# Shaping a two-helix minibinder against a WXG100 protein

The surface covered by the binder was a long, mostly helical face of a WXG100 family type VII secretion target from Aneurinibacillus migulanus. Leucines, alanines and tyrosines made much of it hydrophobic, with charged side chains scattered along it. The binder, a 91-residue miniprotein, laid two helices against this face. Every structure and binding effect described here came from computation, not from experiment.

Target sequence: MGQMRILAELASQVASELQGIGEEYEASGSRAATVMTNVQQGWQTTAKDKVNALYQEAEMSYKFARQYIDETCTMLRQLAIYAEQLAMQEEQKNK

Starting binder sequence: MSEEEEEKFEEKIEKIVKEGAKKAKKFAKELKELNKKILKAAEDADDDDEVGKKVKKKVKELLEEYKEGEKIVEKFEKIEEKLEKLLKSLR

Structure prediction before any mutation:
Amino acid sequence: MGQMRILAELASQVASELQGIGEEYEASGSRAATVMTNVQQGWQTTAKDKVNALYQEAEMSYKFARQYIDETCTMLRQLAIYAEQLAMQEEQKNK
Amino acid sequence: MSEEEEEKFEEKIEKIVKEGAKKAKKFAKELKELNKKILKAAEDADDDDEVGKKVKKKVKELLEEYKEGEKIVEKFEKIEEKLEKLLKSLR
Repeated sequence: MGQMRILAELASQVASELQGIGEEYEASGSRAATVMTNVQQGWQTTAKDKVNALYQEAEMSYKFARQYIDETCTMLRQLAIYAEQLAMQEEQKNK
Repeated sequence: MSEEEEEKFEEKIEKIVKEGAKKAKKFAKELKELNKKILKAAEDADDDDEVGKKVKKKVKELLEEYKEGEKIVEKFEKIEEKLEKLLKSLR
């Protein structure tokens, strides 16, 4: 197997591992959102507004981290596709 | 493929993973600071009745979920380290 195919498989494997990590991360964030819905329904003080504002900041930061995991996965998959195309072109030239 | 072209692809793979890990770490640090502020705001609330105690407990559950999210960034860094070792073995 050519070196470029090995690199394509490596990039694809890393993207798949990151995708799994992203799914675990999203599941944890969904549970956090459910907890905060329960807090918002049961808490009727002015302190609720401060906690909710801070949670909104935390939720945004959490989502940005997920976005970068997804972007990294996308870039690696695109690189793997390109590497596979180059490997195919090299193999056809050697026929 | 020339050895130079293969090295450029290796560098692209490393750069992509390194930049992603760096960005994820930045947001994990921000999340850690926000978790401290959320806990402090909940503890500073003057609600010592049974409802207030239950709400403070739920805030701690929220923070535990966010701590699990922080561990995912560590897994990303470990992937970066594994990638570096694998690419060095190809050279």

Each design made two changes to the best binder so far, called the template, and was compared with it. Changes always refer to binder residues.

## Contacts along the two helices

The first design combined Ile38→Val with Ala42→Lys, and predicted affinity fell sharply. Ile38 had rested on target Leu54, while Ala42 had only grazed target Val51. The design had no reliable pose, so its contacts could not be read. Valine may have covered the leucine less well, or the long, charged lysine may have fitted poorly beside a hydrophobic residue.

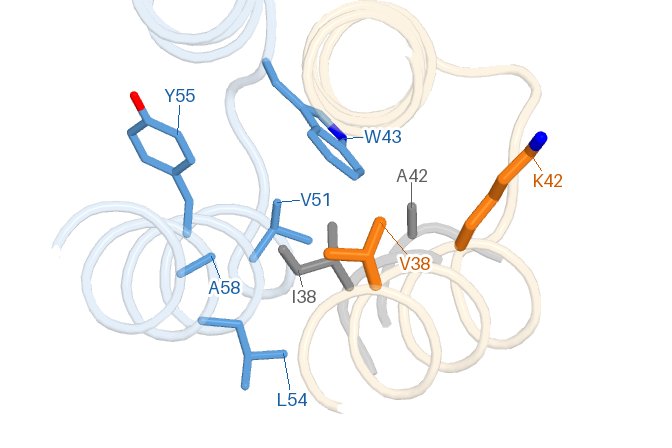
Ile38→Val and Ala42→Lys, overlaid on the template's pose near target Val51 and Leu54, with old side chains in gray, new ones in orange and target residues in blue. The close-ups each come from a single predicted structure, whose polar contacts are dashed; some don't hold up in repeat predictions, and the text doesn't count them.

Ala41→Met with Ile72→Leu scored far below the template. Ala41 in the first helix had sat against target Lys50, and Ile72 in the second against target Ile21, Glu24 and Tyr25. No dependable placement emerged. Methionine needs much more room than alanine, and leucine branches differently from isoleucine, so either could have disturbed a close fit.

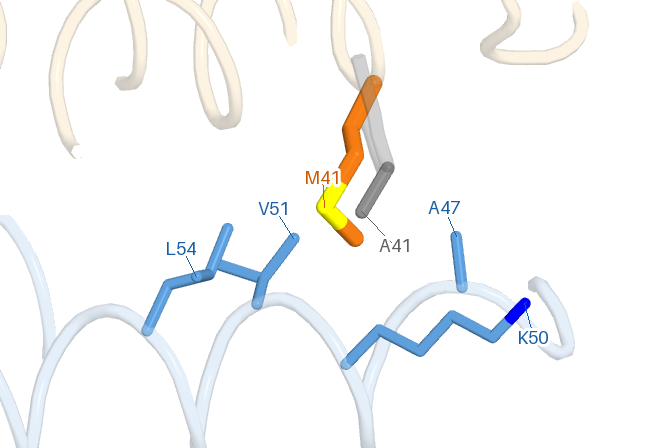
Ala41→Met near target Ala47, Lys50, Val51 and Leu54.

Next came Ile13→Val and Lys23→Ala, a large predicted loss. Ile13 had nestled among target Leu7, Ala11 and Leu79, and Lys23 had lain against target Tyr68. Both changes removed carbon from contacting side chains, which could have loosened the packing, but the modelled complex was too uncertain to show this.

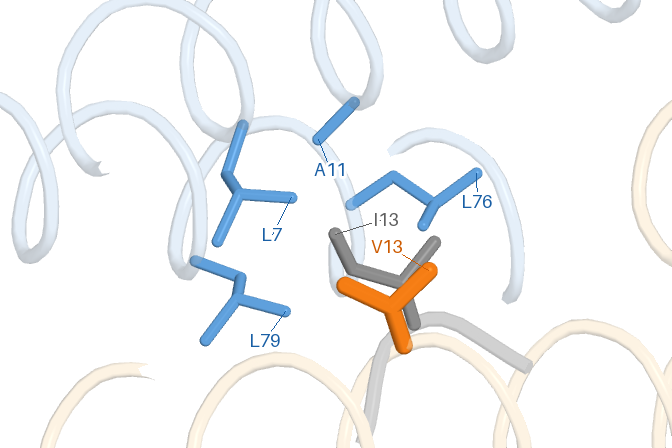
Ile13→Val, overlaid on the template's pose among target Leu7, Ala11, Leu76 and Leu79.

With Ala41→Ser and Glu65→Asp, predicted binding was reduced. Serine kept the contact with target Lys50. Aspartate still touched target Arg31 and Ala32 and preserved the salt bridge to the arginine, but lost glutamate's hydrogen bonds to target Ser28. Its shorter reach may have mattered, although contacts also shifted elsewhere in both helices.

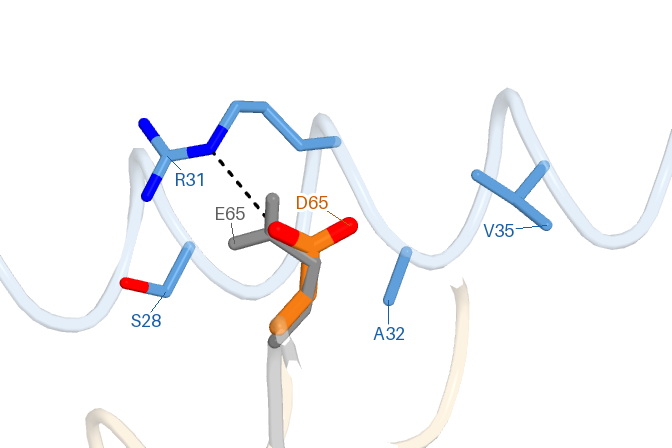
Glu65→Asp beside target Ser28, Arg31 and Ala32.

Phe9→His together with Asp47→Asn was predicted to be severely damaging. Phe9 had been surrounded by target Met4, Leu79, Tyr82, Ala83 and Leu86, whereas Asp47, in the loop between the binder's helices, had touched target Thr45. The design could not be placed with confidence. A smaller, polar ring in such a hydrophobic pocket seemed the likelier cause, though the loss of the loop's charge was not tested separately.

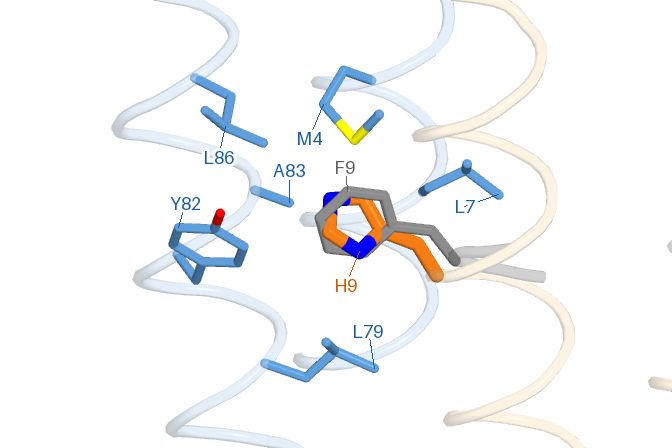
Phe9→His, overlaid on the template's pose among target Met4, Leu79, Tyr82, Ala83 and Leu86.

When Glu30→Tyr was paired with Ile38→Val, predicted affinity dropped steeply. Glu30 had only brushed target Ser61, and the new pose was too doubtful to show where a bulky tyrosine would go. Both designs carrying Val38 had now fared badly, suggesting that target Leu54 needed the fuller isoleucine, although each included another change.

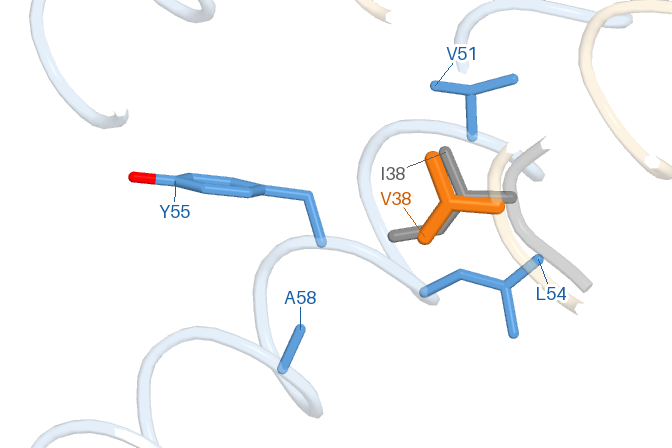
Ile38→Val, overlaid on the template's pose near target Val51, Leu54 and Tyr55.

## The N-terminus and the aromatic contacts

Met1→Val with Ala24→Leu scored above the template. Valine retained the packing on target Met4 and Leu86 but lacked the backbone hydrogen bond to target Glu90, and binder Glu65 lost its backbone bond to target Ser28. Where Ala24 had made no steady contact, leucine reached target Ala65 and Ile69. Filling that hydrophobic gap was a plausible source of the predicted gain. This design became the template, carrying both changes forward.

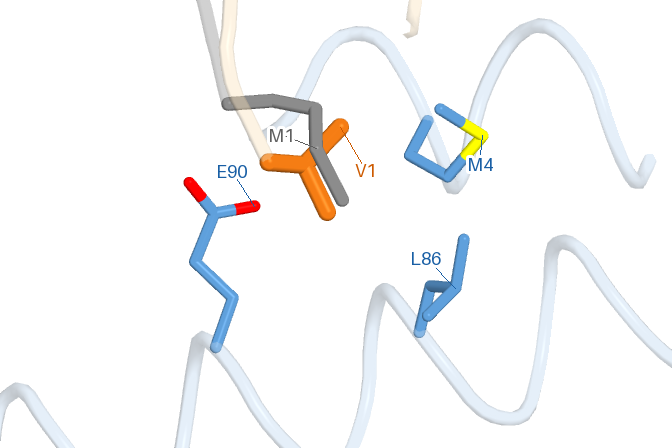
Met1→Val near target Met4, Leu86 and Glu90.

Lys37→Asn and Phe76→Ile brought a predicted loss. Asparagine still touched target Leu54, as lysine had. Phe76, however, had reached target Leu18 and Thr72, and isoleucine made no lasting contact with the target. Although equally suited to a nonpolar setting, it was probably too short to span the distance that the ring had covered.

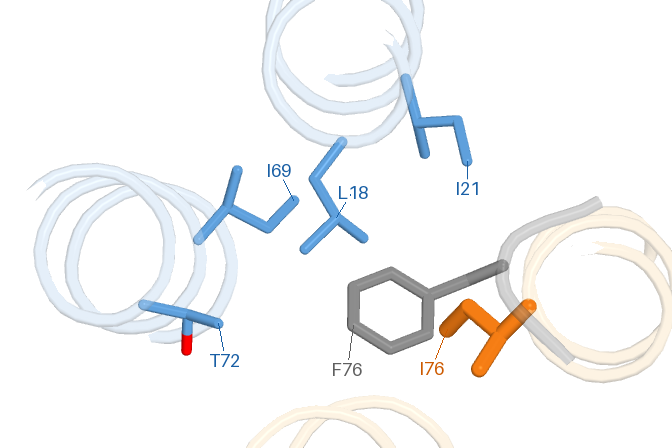
Phe76→Ile near target Leu18, Ile21, Ile69 and Thr72.

Predicted affinity fell with Leu34→Val and Tyr66→Trp. Valine held on to target Glu57 and Ala58 and added target Leu54. Tryptophan kept tyrosine's contacts with target Ala32, Tyr55 and Ala58, but no longer met target Tyr62. The larger ring may have fitted less neatly between the target's tyrosines, though the smaller residue at binder position 34 could also have contributed.

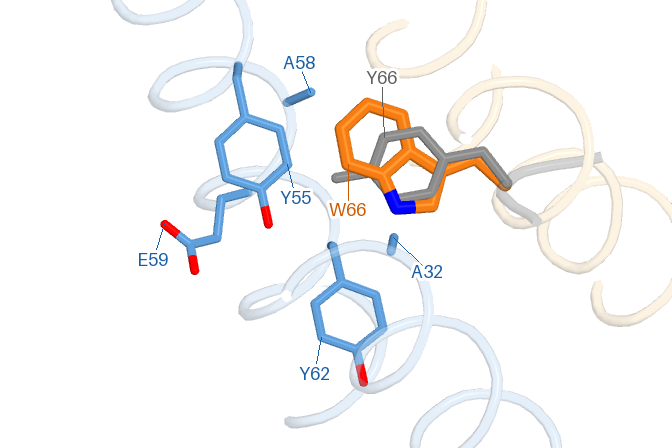
Tyr66→Trp among target Ala32, Tyr55, Ala58 and Tyr62.

Phe27→Asp with Leu90→Lys left predicted binding essentially unchanged. Phenylalanine had packed against target Phe64, Ala65 and Tyr68, while aspartate instead touched and hydrogen-bonded to target Ser61. Lys90 only skimmed target Gln3 and Ile6, where leucine had rested on the isoleucine, and binder Leu87 lost target Leu10. The new hydrogen bond may have compensated in part, but the contacts did not fully explain why so much packing could be spared. Neither change was kept.

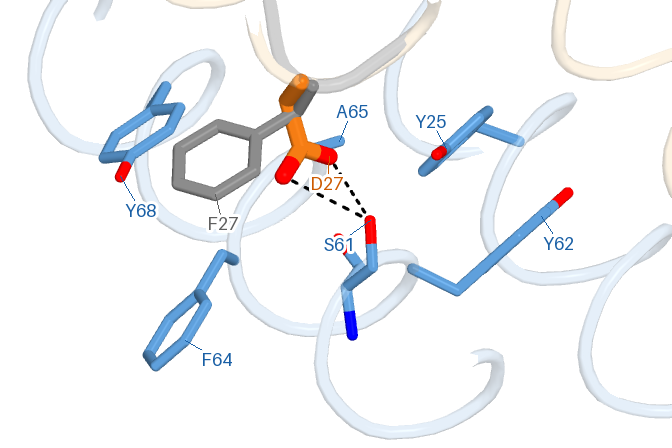
Phe27→Asp near target Ser61, Phe64, Ala65 and Tyr68.

## The patch around target Ala32

The design with Leu24→Ala and Leu62→Asn scored below the template. Returning to alanine gave up the contacts with target Ala65 and Ile69. Asn62 kept leucine's partners, target Ala32, Met36 and Tyr55, added target Val35 and hydrogen-bonded to the backbone of Ala32. Reopening the gap at binder position 24 or placing an amide in a nonpolar patch may have outweighed that bond.

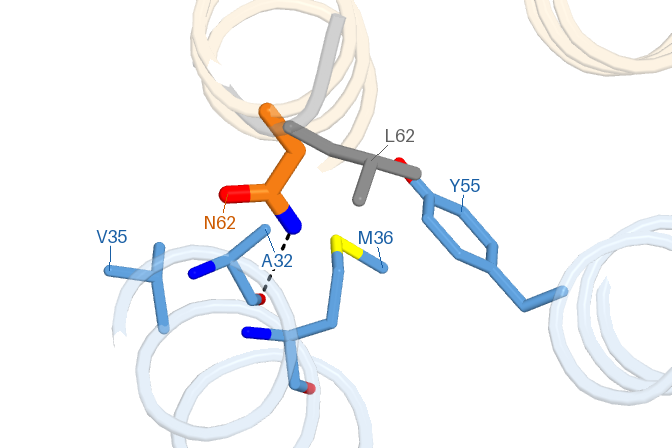
Leu62→Asn among target Ala32, Val35, Met36 and Tyr55.

Combining Ala45→Met with Glu65→Trp greatly reduced predicted binding. Ala45 had lightly touched target Ala47, and Glu65 had lain against target Arg31 and Ala32, forming a salt bridge with the arginine. No trustworthy pose was obtained. Tryptophan cannot supply that charge pairing, and both replacements added bulk that might have held the helices off the target.

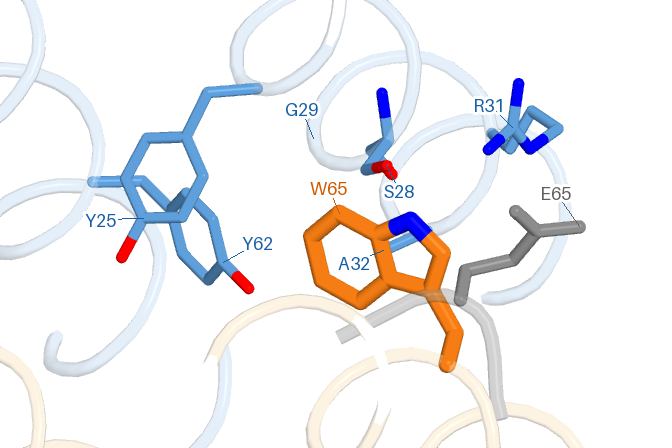
Glu65→Trp near target Ser28, Arg31 and Ala32.

Lys23→Pro plus Leu62→Ile was predicted to be damaging. Proline still touched target Tyr68, but it lacks a backbone NH and tends to distort the middle of a helix. Ile62 met target Val35 and Met36 while losing target Ala32 and Tyr55. With both asparagine and isoleucine appearing in poorer designs, this site may have preferred leucine's shape as well as its hydrophobicity.

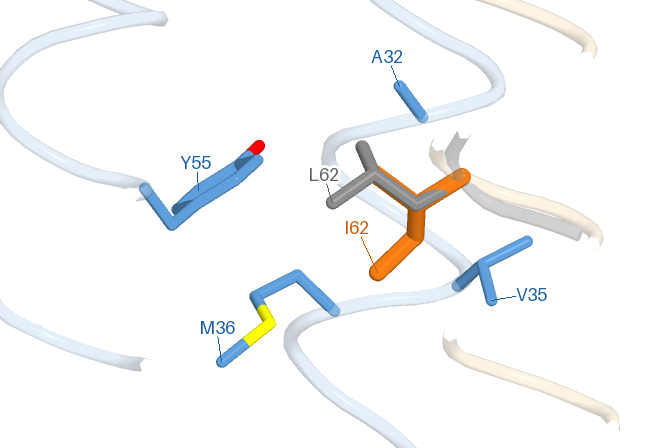
Leu62→Ile among target Ala32, Val35, Met36 and Tyr55.

## The middle of the interface and its flanks

With Leu31→Phe and Arg91→Asn, predicted affinity rose sharply. Phe31 packed on the same target residues as leucine had, Ala58 and Tyr62, and binder Leu24 gained a contact with target Tyr68. The binder's last residue made no steady contact as either arginine or asparagine. A broad ring filling the space beside the small alanine and the tyrosine was therefore the likelier explanation, although it was never tested alone. Both changes passed into the new template.

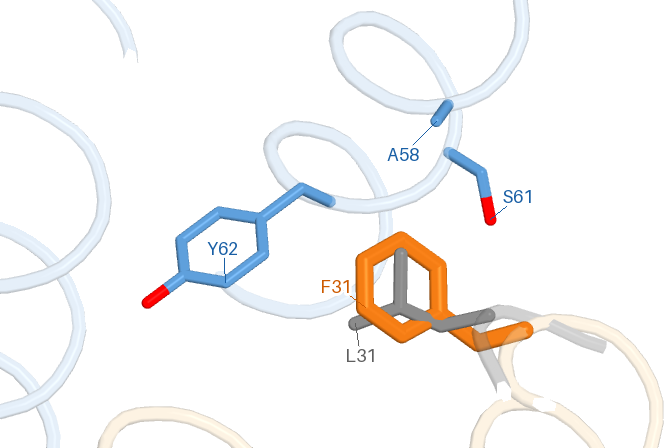
Leu31→Phe beside target Ala58, Ser61 and Tyr62.

Glu68→Gln with Leu87→Ala produced a large predicted loss. Glu68 had only just reached target Ser28 and Arg31, and Leu87 had packed against target Leu10. The resulting pose was unreliable. Removing a negative charge near the arginine or shrinking the leucine might have mattered, but the contacts offered no firm answer, since an earlier design had lost the Leu10 contact without a net cost.

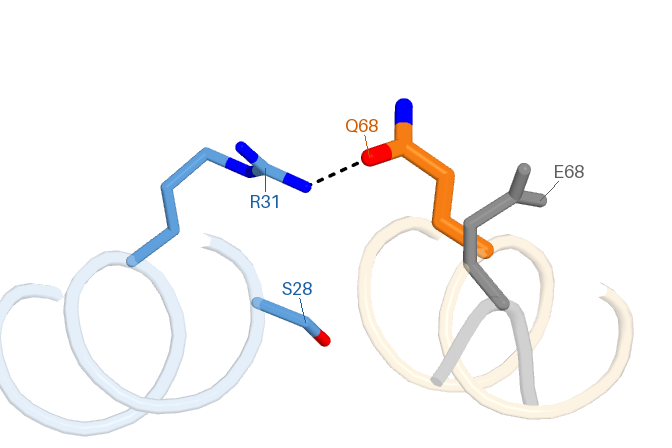
Glu68→Gln near target Ser28 and Arg31.

Leu34→Ile and Lys75→Arg were predicted to be tolerated, with no clear gain. Isoleucine stayed on target Glu57 and Ala58. Arginine, like lysine, lay against target Ile21 and formed a salt bridge with target Glu24. Each replacement preserved the original chemistry, which probably explained the similar result despite small shifts elsewhere. The template stayed as it was.

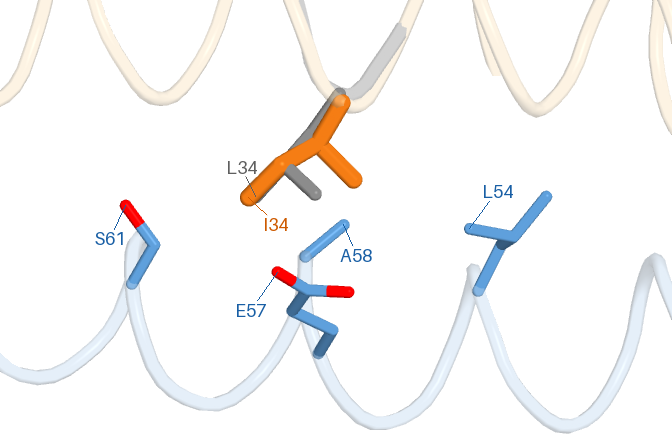
Leu34→Ile near target Leu54, Glu57 and Ala58.

Ile13→Met with Val55→Ile scored about level with the template and was not carried forward. Methionine kept target Leu7 and Ala11 and exchanged target Leu79 for Leu10, which binder Leu86 now also touched. Ile55 rested on target Trp43 just as valine had. Both sites appeared able to accept another hydrophobic side chain of similar or slightly greater size.

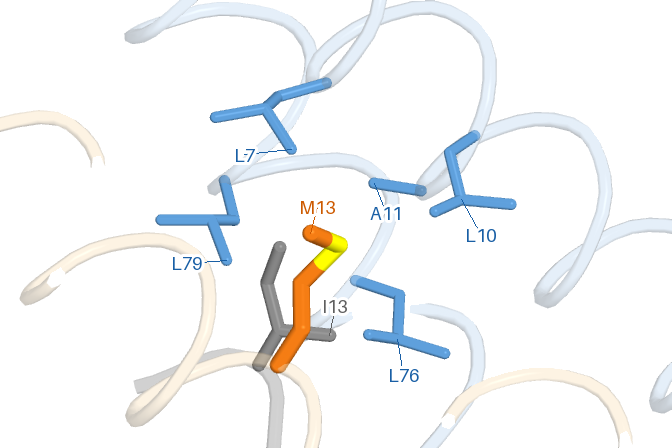
Ile13→Met among target Leu7, Leu10, Ala11 and Leu79.

Predicted binding was much the same after Glu6→Gln and Ile16→Val, so the template remained. Glutamine kept target Gln3 but lost target Met4. Valine preserved the contacts with target Thr72, Met75 and Leu76, although binder Ile13 slipped away from target Leu79. Neither the charge at binder position 6 nor the extra carbon at position 16 seemed essential.

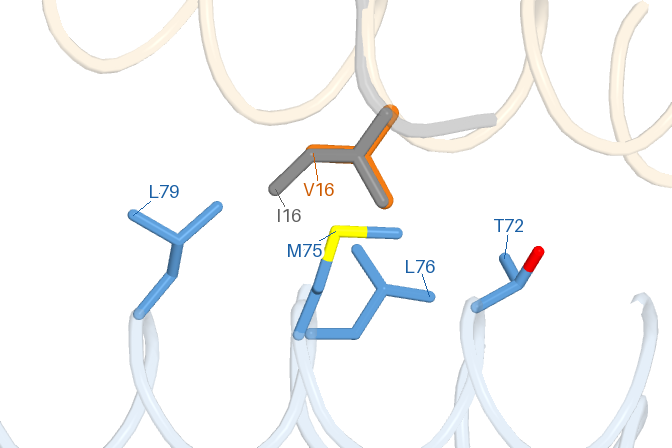
Ile16→Val beside target Thr72, Met75 and Leu76.

Phe27→Tyr with Ile72→Leu lowered predicted affinity. Tyrosine kept the ring's contacts with target Ser61, Tyr62 and Ala65, and replaced packing on target Tyr25 with a hydrogen bond. Leu72 retained target Ile21 and Tyr25 and added target Ile69, while binder Phe76 lost target Thr72. Binder position 27 had earlier accepted aspartate, and both designs with Leu72 had scored below their templates, so the leucine was a reasonable but unproven suspect.

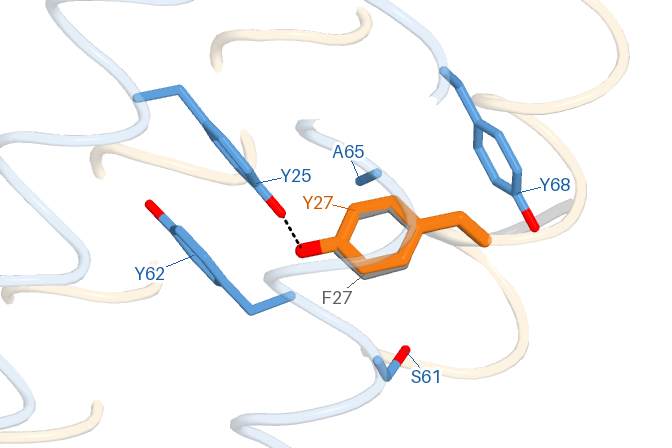
Phe27→Tyr among target Tyr25, Ser61, Tyr62 and Ala65.

## The interface as a whole

The best design carried Met1→Val, Ala24→Leu, Leu31→Phe and Arg91→Asn. Its predicted binding was greatly improved over the starting binder's, and its interface was modelled with confidence.

Final binder sequence: VSEEEEEKFEEKIEKIVKEGAKKLKKFAKEFKELNKKILKAAEDADDDDEVGKKVKKKVKELLEEYKEGEKIVEKFEKIEEKLEKLLKSLN

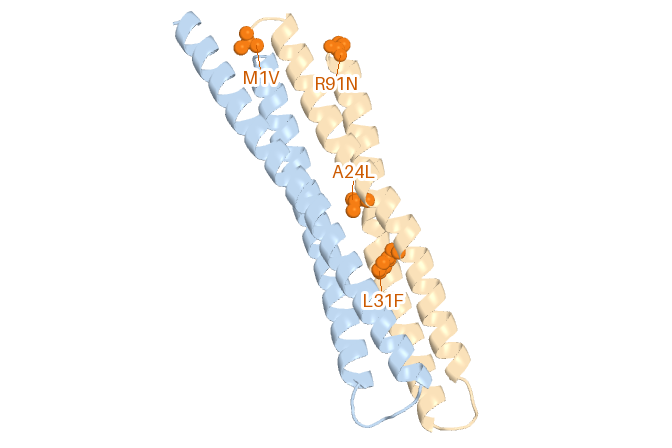
The final complex, with the target in pale blue, the binder in pale orange and the side chains that differ from the start as orange spheres.

Because changes came in pairs, the preferences at single positions remained inferences. The predictions favored well-fitted hydrophobic packing in the middle of the first helix, with Leu24 against target Tyr68 and Ile69, and Phe31 against target Ala58 and Tyr62. On either side, they favored Phe9 in the pocket around target Leu79 and Tyr82, isoleucine or methionine at position 13, and Ile38 on target Leu54. Along the second helix, they favored Leu62 and Tyr66 near target Ala32 and Tyr55, Ile72 on target Ile21, and the long reach of Phe76 toward target Leu18. Charges were best kept complementary, with Glu65 facing target Arg31 and lysine or arginine at position 75 facing target Glu24.

Binder positions 6, 16, 55 and 90 allowed some latitude. The predictions argued against polar residues at positions 9 and 62, shorter side chains at 38, 76 and 87, added bulk at 41, 45 and 65, and proline within a helix. New hydrogen bonds did not by themselves bring a predicted gain, and the favored designs were those that filled hydrophobic space while preserving the packing around it.